Designing a minibinder against ubiquitin-related modifier 1

How can a binder cover a nonpolar patch while also satisfying the charges around it? On the eukaryotic protein ubiquitin-related modifier 1, the site combines leucine, valine and isoleucine on strands with nearby acidic side chains and a glycine-rich loop.

Target sequence: MSTDSNTMFLKIEFGGGLELLFSNQRSHRITIPSTVPADNNTSVTTKDAASPATRPADVTYLLHHLRDHLLKEREELFMENGTVRPGILVLINDTDWELEGEGEYLLKDGDEIVLISTLHGG

Starting binder, 66 residues: DPEVERLGRERREAFHRLRAVIQGASLKDPRRWSAVARLEDEYLVVKRALIAEMRRAAERERARAQ

A model of the two together, with the target as the first chain:
Amino acid sequence: MSTDSNTMFLKIEFGGGLELLFSNQRSHRITIPSTVPADNNTSVTTKDAASPATRPADVTYLLHHLRDHLLKEREELFMENGTVRPGILVLINDTDWELEGEGEYLLKDGDEIVLISTLHGG
Amino acid sequence: DPEVERLGRERREAFHRLRAVIQGASLKDPRRWSAVARLEDEYLVVKRALIAEMRRAAERERARAQ
């Protein structure tokens, strides 16, 4: 039971076949930093700690994190043009992400993100 | 705004029906796909209606402020 303010827990759920791209595992519990390097989700490991180039983690960061660290294959079935492929529904705590600011939604500890590939694709 | 609230509830319920079918079924059964497709359509119709109503409500507030 850690309340480290530098990290947050997220619950990620895939559906509609999308889970096959993520080790055939529907539910993932992950931790990410609460703030991330601006426009760069790799750590600035040995750089000067006085750099002001950080930002709150948002859904766009999460999508890139999922692509870079959990996705096993076929990234074109998950992401297109820096966001989810058309036809993937994204819900944040049971609310469609289109109503929450999409990729700009700032993630909170305990958020549940559901991503479902639909049959209509677009 | 009662129309927005009603549509928001309908959207959430449509999503829950869709999610339940997707989560409770083996995707190897193609007969299940027609049920999923129908529920996808229902969800998208309600979501589009909700967004349109939210837009109309915002326009009504803007017009009142003029």
């Amino acid at each position: 039971m850690s309340t480290d303010s530098n990290t947050m827990f997220l619950k990620i759920e895939f559906g509609g076949g999308l889970e096959l791209l993520f080790s055939n595992q529907r539910s993932h519990r992950i931790t990410i930093p609460s703030t991330v390097p601006a426009d760069n989700n790799t750590s600035v490991t040995t750089k000067d700690a006085a750099s002001p180039a950080t930002r709150p983690a948002d859904v766009t960061y999460l999508l890139h994190h999922l692509r870079d660290h959990l996705l096993k294959e076929r990234e074109e079935l998950f992401m297109e043009n820096g966001t989810v492929r058309p036809g993937i529904l994204v819900l944040i705590n049971d609310t469609d992400w289109e109503l929450e600011g999409e990729g700009e939604y700032l993630l909170k500890d305990g958020d549940e993100i559901v991503l479902i590939s639909t049959l209509h694709g677009g | 705004d009662p129309e927005v609230e009603r549509l928001g509830r309908e959207r959430r319920e449509a999503f829950h029906r869709l999610r339940a079918v997707i989560q409770g079924a083996s995707l190897k059964d193609p007969r299940r796909w027609s049920a999923v497709a129908r529920l996808e359509d229902e969800y998208l119709v309600v979501k589009r209606a909700l967004i349109a109503e939210m837009r109309r409500a915002a326009e009504r507030e803007r017009a009142r402020a003029q």

The effects on binding, judged by a model's score for the interface, are computed rather than measured, as are all structures.

The binder meets the target with two helices joined by a loop. Each design below makes one or more replacements in the running best, which is initially the starting binder. Replacements carry forward only when their design becomes the running best.

1. What does F15->I do in the first helix? Predicted affinity falls. Binder F15 rests against target L91 and I116, whereas the isoleucine version cannot be placed reliably. Both side chains are nonpolar, so the ring's reach or flat shape probably matters on this part of the strands.

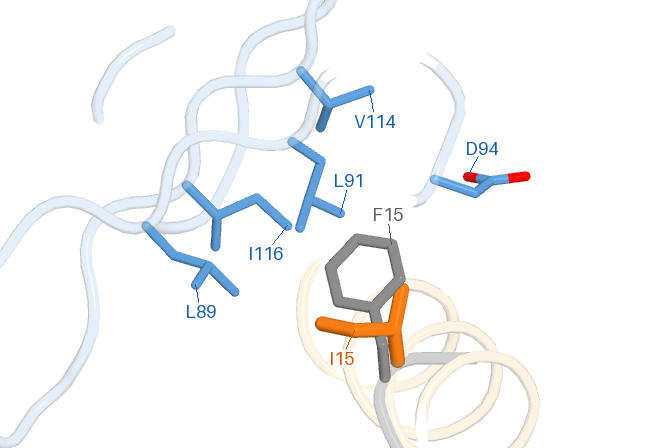
F15->I, with the old side chain in gray, the new one in orange, and target L89, L91, D94, V114 and I116 in blue. Throughout, dashed lines are the polar contacts of just the one model drawn; some don't hold up in repeat predictions, and the text doesn't count them.

2. How does L18->G fare in the same helix? The design is predicted to bind more weakly. Binder L18 only grazes target L89, yet without it no dependable binding arrangement emerges. Glycine may loosen the helix as well as removing nonpolar surface.

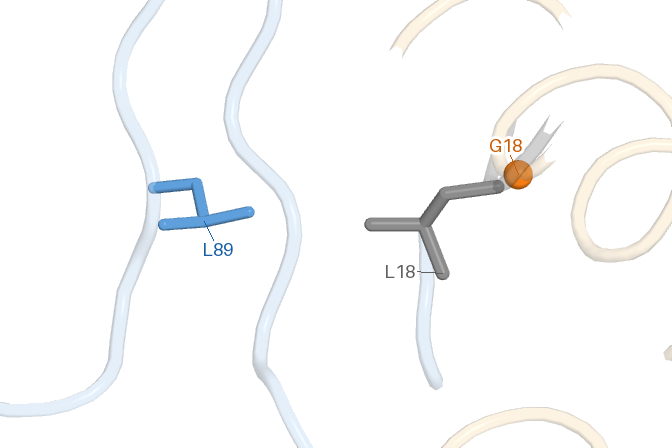
L18->G, laid onto the earlier design's pose beside target L89.

3. What follows from R19->K/V36->L, one replacement in each helix? The pair underperforms in silico. Binder R19 forms salt bridges with target E13, D94 and E112, while binder V36 brushes target L119. Lysine keeps the charge but lacks arginine's broad hydrogen-bonding tip. With the new complex uncertain, however, neither replacement can be singled out.

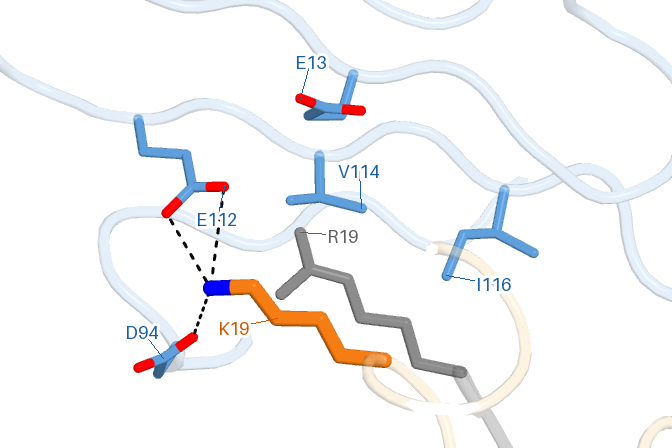
R19->K among target E13, D94, E112, V114 and I116.

4. How does A37->I/E40->L in the second helix compare? It is inferior by the score. Binder A37 skims target L119 and H120, and binder E40 lies against target T118, L119 and H120, hydrogen-bonding to the L119 backbone. Leucine's side chain cannot make that bond, a possible cost, although the design yields no trustworthy geometry to check.

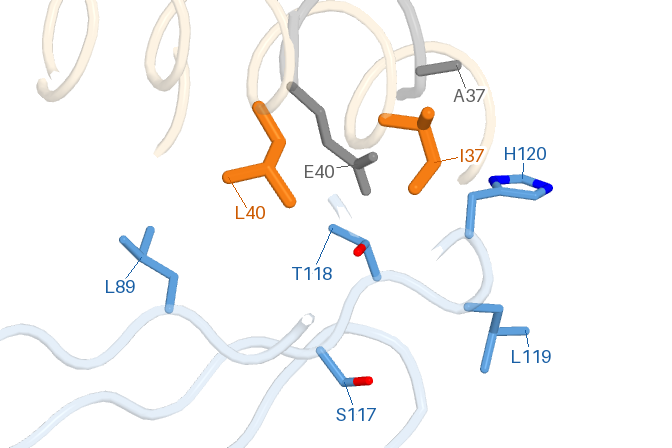
A37->I/E40->L with target L89, S117, T118, L119 and H120.

5. What happens with R19->Y? Predicted affinity rises sharply, and this design becomes the running best. Binder position 19 gives up its salt bridges to target E13, D94 and E112, and the tyrosine settles on target V114 and I116. Covering these nonpolar residues is plausibly worth more than charge pairs that compete with water. Elsewhere, binder Q23 moves its hydrogen bond from target E13 to the backbone of target F14, and binder E40 leaves target H120.

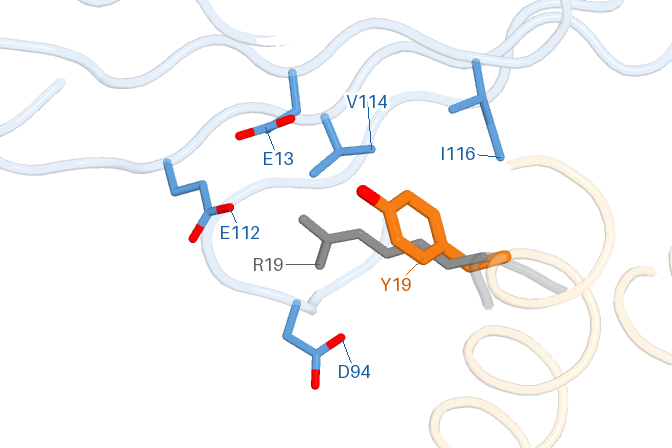
R19->Y with target E13, D94, E112, V114 and I116.

6. With Y19 in place, what does I22->L/E40->S do? The design is predicted to bind worse. Binder L22 keeps isoleucine's contact with target I116 and adds target G16, but the short S40 hardly reaches target T118, to which glutamate hydrogen-bonds. Binder Q23 also loses its bonds to target F14 and R26. Such losses may outweigh new packing by binder F15, L27 and W33.

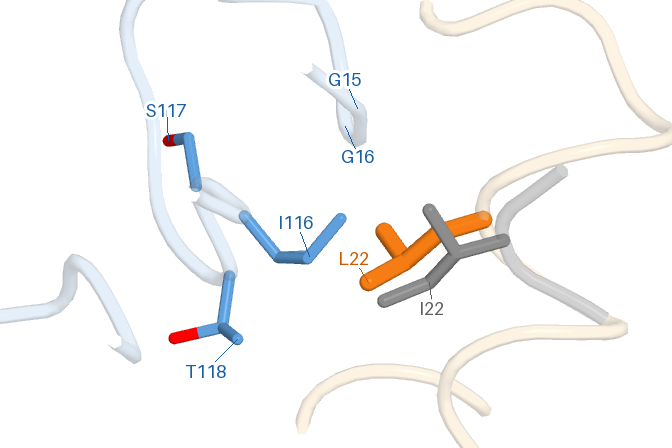
I22->L near target G15, G16, I116, S117 and T118.

7. Where does R11->T/Y19->M stand? It is far inferior by the score. In the running best, binder R11 hydrogen-bonds to the backbone of target D94 and touches target T95, while binder Y19 covers target V114 and I116. The new design has no well-defined placement. Threonine's short reach, the loss of the ring, or both could be responsible.

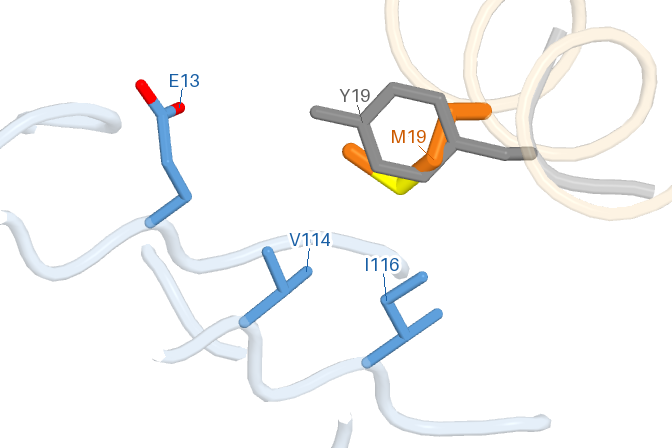
Y19->M beside target E13, V114 and I116.

8. What comes of R32->Y/E40->F in the second helix? This design is predicted to bind more tightly and takes over as the running best. Where binder R32 scarcely meets target G16, Y32 hydrogen-bonds to that residue's backbone and to target E19. Binder F40 trades glutamate's hydrogen bond with target T118 for packing across target L89, I116, S117 and T118, which suggests better burial of the nonpolar patch. The binder shifts, bringing its L18 onto target I116 and its F15 from there to target D94 and V114. Either replacement could supply the gain.

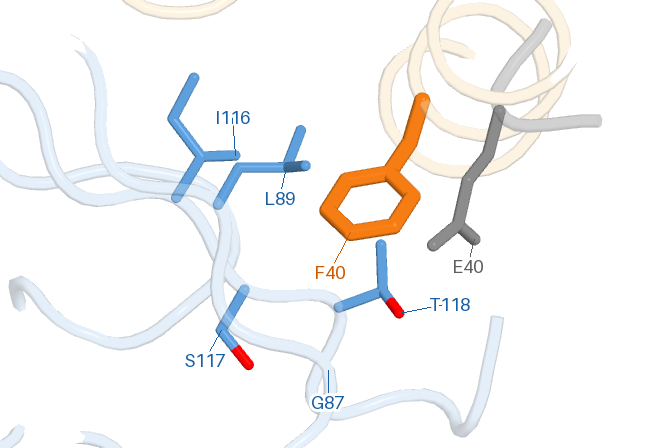
E40->F with target G87, L89, I116, S117 and T118.

9. How does the new running best respond to L18->K? Predicted affinity falls steeply. Binder L18 now sits on target I116, and the lysine version finds no convincing fit. Burying a charge there is probably costly, and the result with glycine also supports a need for nonpolar bulk.

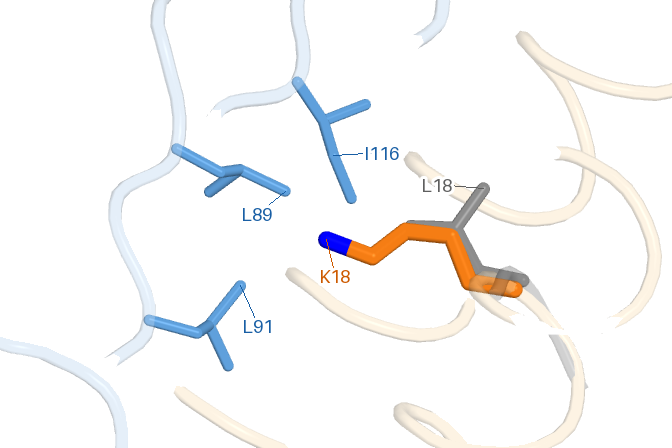
L18->K, superimposed on the earlier design's pose with target L89, L91 and I116.

10. What is the effect of A37->R/L44->F? The design is predicted to bind much worse. Binder A37 and L44 only brush target T118 and L89, respectively, and neither larger side chain makes a lasting contact. Binder L18 loses target I116, while binder F15 moves onto it from target D94 and V114. Extra bulk at the edge may disturb how the helices sit.

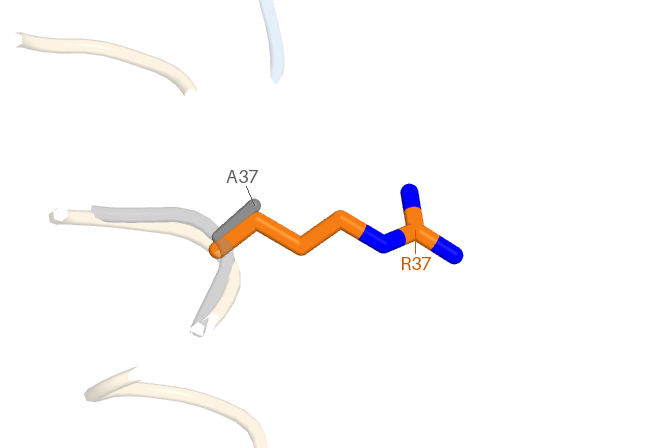
A37->R, with the old binder laid onto the new pose and no target residue close enough to draw.

11. What about K47->Q, farther along the second helix? It underperforms heavily in silico. Binder K47 lies against target D96 and E98 and forms salt bridges with them, while the glutamine design has no reliable pose. Glutamine is polar but neutral, so positive charge appears important opposite this acidic stretch.

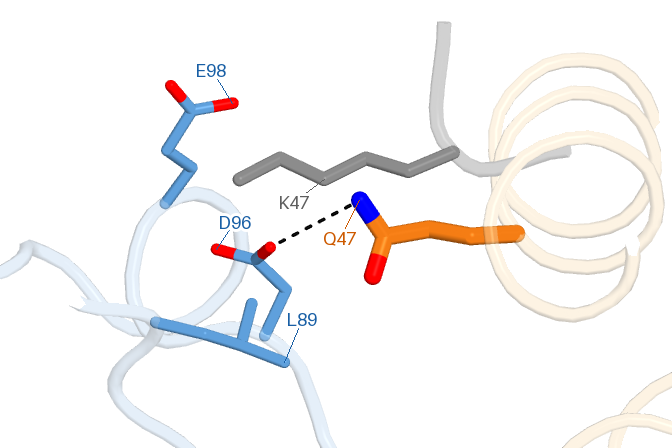
K47->Q with target L89, D96 and E98.

12. How does A25->W/F40->W, in the loop and second helix, turn out? Much weaker binding is predicted. The backbone of binder A25 hydrogen-bonds to target R26, but W25 has no persistent partner. Binder W40 keeps target L89 and T118 while losing I116 and S117. The binder also shifts, and its H16 no longer bonds to target D94. One or both tryptophans may be too large for the earlier fit.

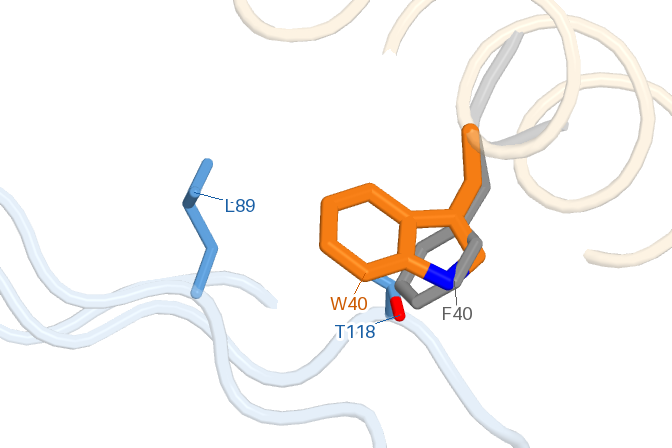
F40->W beside target L89 and T118, with the old binder overlaid on the new pose.

13. What does Y32->L/V36->L bring? Predicted affinity falls a long way. Binder Y32's hydrogen bonds to target G16 and E19 disappear, as does binder V36's faint contact with target G16, S117 and T118. Neither leucine engages the target consistently. Losing the tyrosine hydroxyl is a plausible cause, though the replacement at position 36 may contribute.

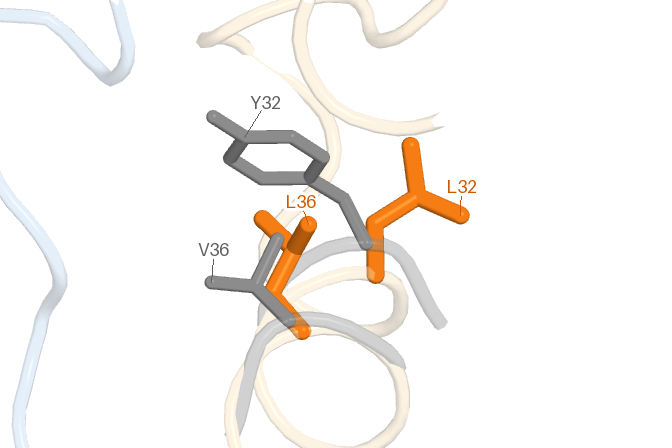
Y32->L/V36->L, with the old binder laid onto the new pose and no target residue near enough to show.

14. How does F40->K/Y43->L compare? By the score, it is greatly inferior. Binder F40 spans target L89, I116, S117 and T118, and binder Y43 rests on target L89 and L91 while hydrogen-bonding to target D96. The new arrangement is uncertain, but removing both rings and bringing a charge toward nonpolar surface probably spoils the match.

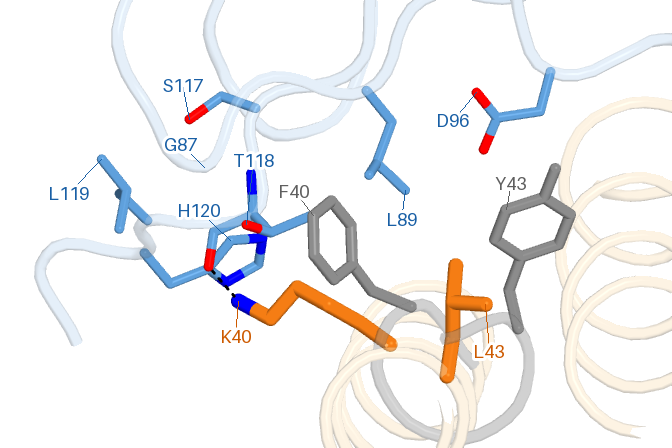
F40->K/Y43->L with target G87, L89, D96 and S117 through H120.

15. What happens with W33->S, early in the second helix? The design is predicted to bind more weakly. Binder W33 lies over target G16, G17 and H120, whereas serine only grazes H120. Binder L27 also loses contact with target E19. Glycines leave their backbone exposed, and a broad ring likely covers it better than a small polar group.

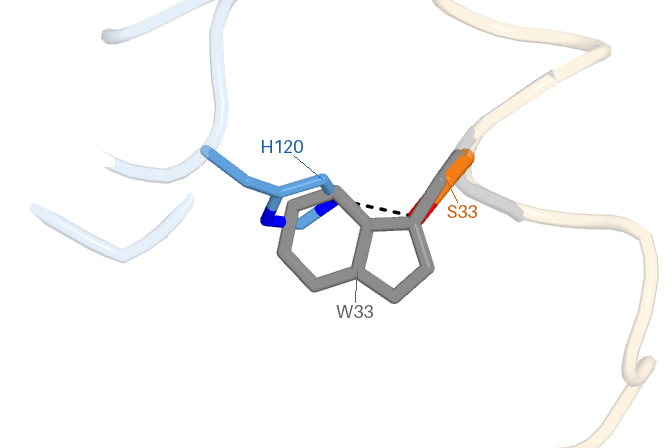
W33->S near target H120, with the old binder superimposed on the new pose.

16. Where does R11->K/W33->A rank? It underperforms in silico by a wide margin. The replacements remove the arginine that bonds to the backbone of target D94 and the ring that covers target G16 and G17, and no credible pose remains. Design 15 suggests that losing tryptophan contributes, but lysine's share is unknown.

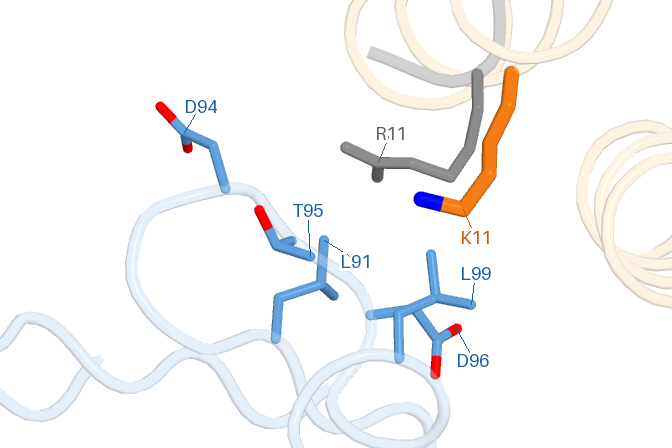
R11->K with target L91, D94, T95, D96 and L99.

17. What results from L18->F/A37->L? The design is predicted to bind far worse. Binder L18 contacts target I116 and binder A37 just reaches target T118, while the enlarged version cannot be positioned with confidence. Both replacements remain nonpolar, so crowding is a reasonable guess.

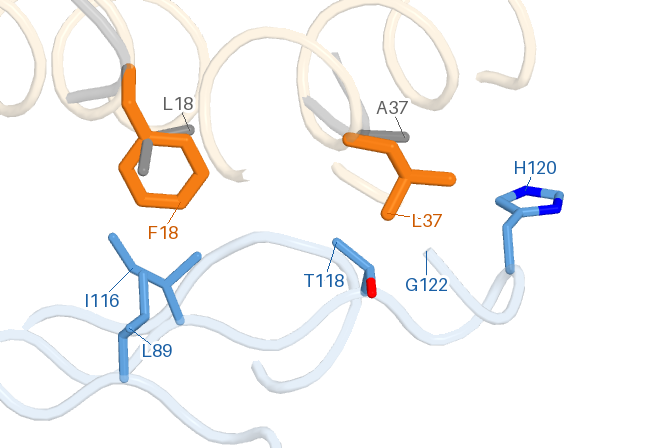
L18->F/A37->L, laid onto the earlier design's pose with target L89, I116, T118, H120 and G122.

18. How does I22->T/A25->M fare, where the first helix meets the loop? It outperforms the running best in silico and takes its place. Binder T22, like isoleucine, touches target G15 and I116, and both replaced positions keep their backbone hydrogen bonds to target R26. These unchanged contacts do not explain the gain, which may be indirect. Binder Q23 gains bonds to target E13 and R26 and binder L27 reaches target L20, although binder Y32 loses its bond to target E19.

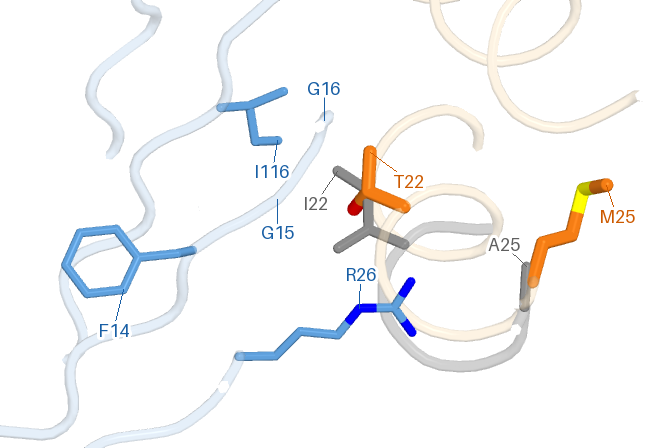
I22->T/A25->M with target F14, G15, G16, R26 and I116.

19. What does F15->H/Y32->L do? Predicted affinity falls sharply. Binder F15 nestles against target L91, D94 and V114, and binder Y32 lies on target G16 and bonds to its backbone. The new design has no dependable placement. Histidine is more polar than phenylalanine and leucine has no hydroxyl, so either could be costly.

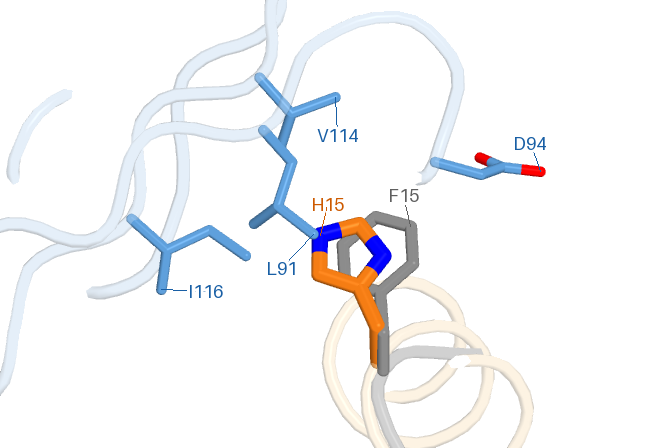
F15->H, overlaid on the earlier design's pose with target L91, D94, V114 and I116.

The best overall is design 18. It carries R19->Y/I22->T/A25->M/R32->Y/E40->F, has a confidently modelled interface, and is predicted to bind far more tightly than the starting binder.

Final sequence: DPEVERLGRERREAFHRLYAVTQGMSLKDPRYWSAVARLFDEYLVVKRALIAEMRRAAERERARAQ

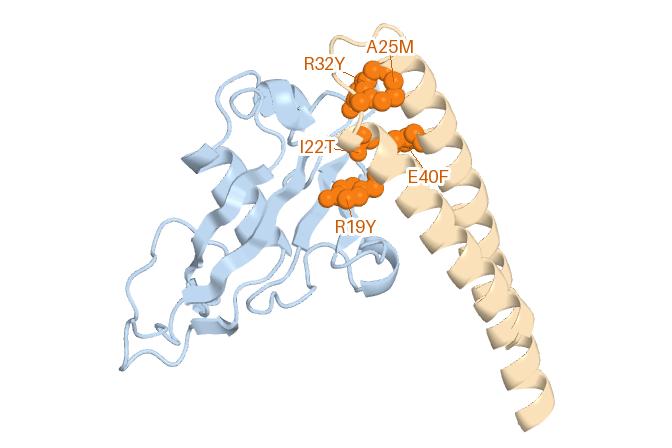
The whole final complex, with the target in pale blue, the binder in pale orange, and side chains that differ from the start as orange spheres.

Against this target, the predictions favor aromatic and nonpolar cover for the strand residues L89, L91, V114 and I116. Binder F15, L18, Y19, F40 and Y43 provide it. Single replacements support the first three, while the evidence for F40 and Y43 comes from pairs. Tyrosine seems suited to the patch's border, where binder Y19 and Y43 also hydrogen-bond to target E112 and D96, respectively.

Around that center, the predictions favor a positive charge at binder position 47, facing target D96 and E98, and a broad ring at binder position 33, over target G16 and G17. The best design also keeps hydrogen bonds from binder R11 and H16 to target D94, from binder Y32 to target G16, and from the backbone of binder T22, Q23 and M25 to target R26, though their separate worth is untested.

The predictions disfavor giving up the interface rings, neutralizing binder K47, or putting glycine or lysine at binder position 18. They also lean against extra bulk at binder positions 18, 36, 37 and 44, and against tryptophan at 25 and 40, although each of those replacements is tested only alongside another.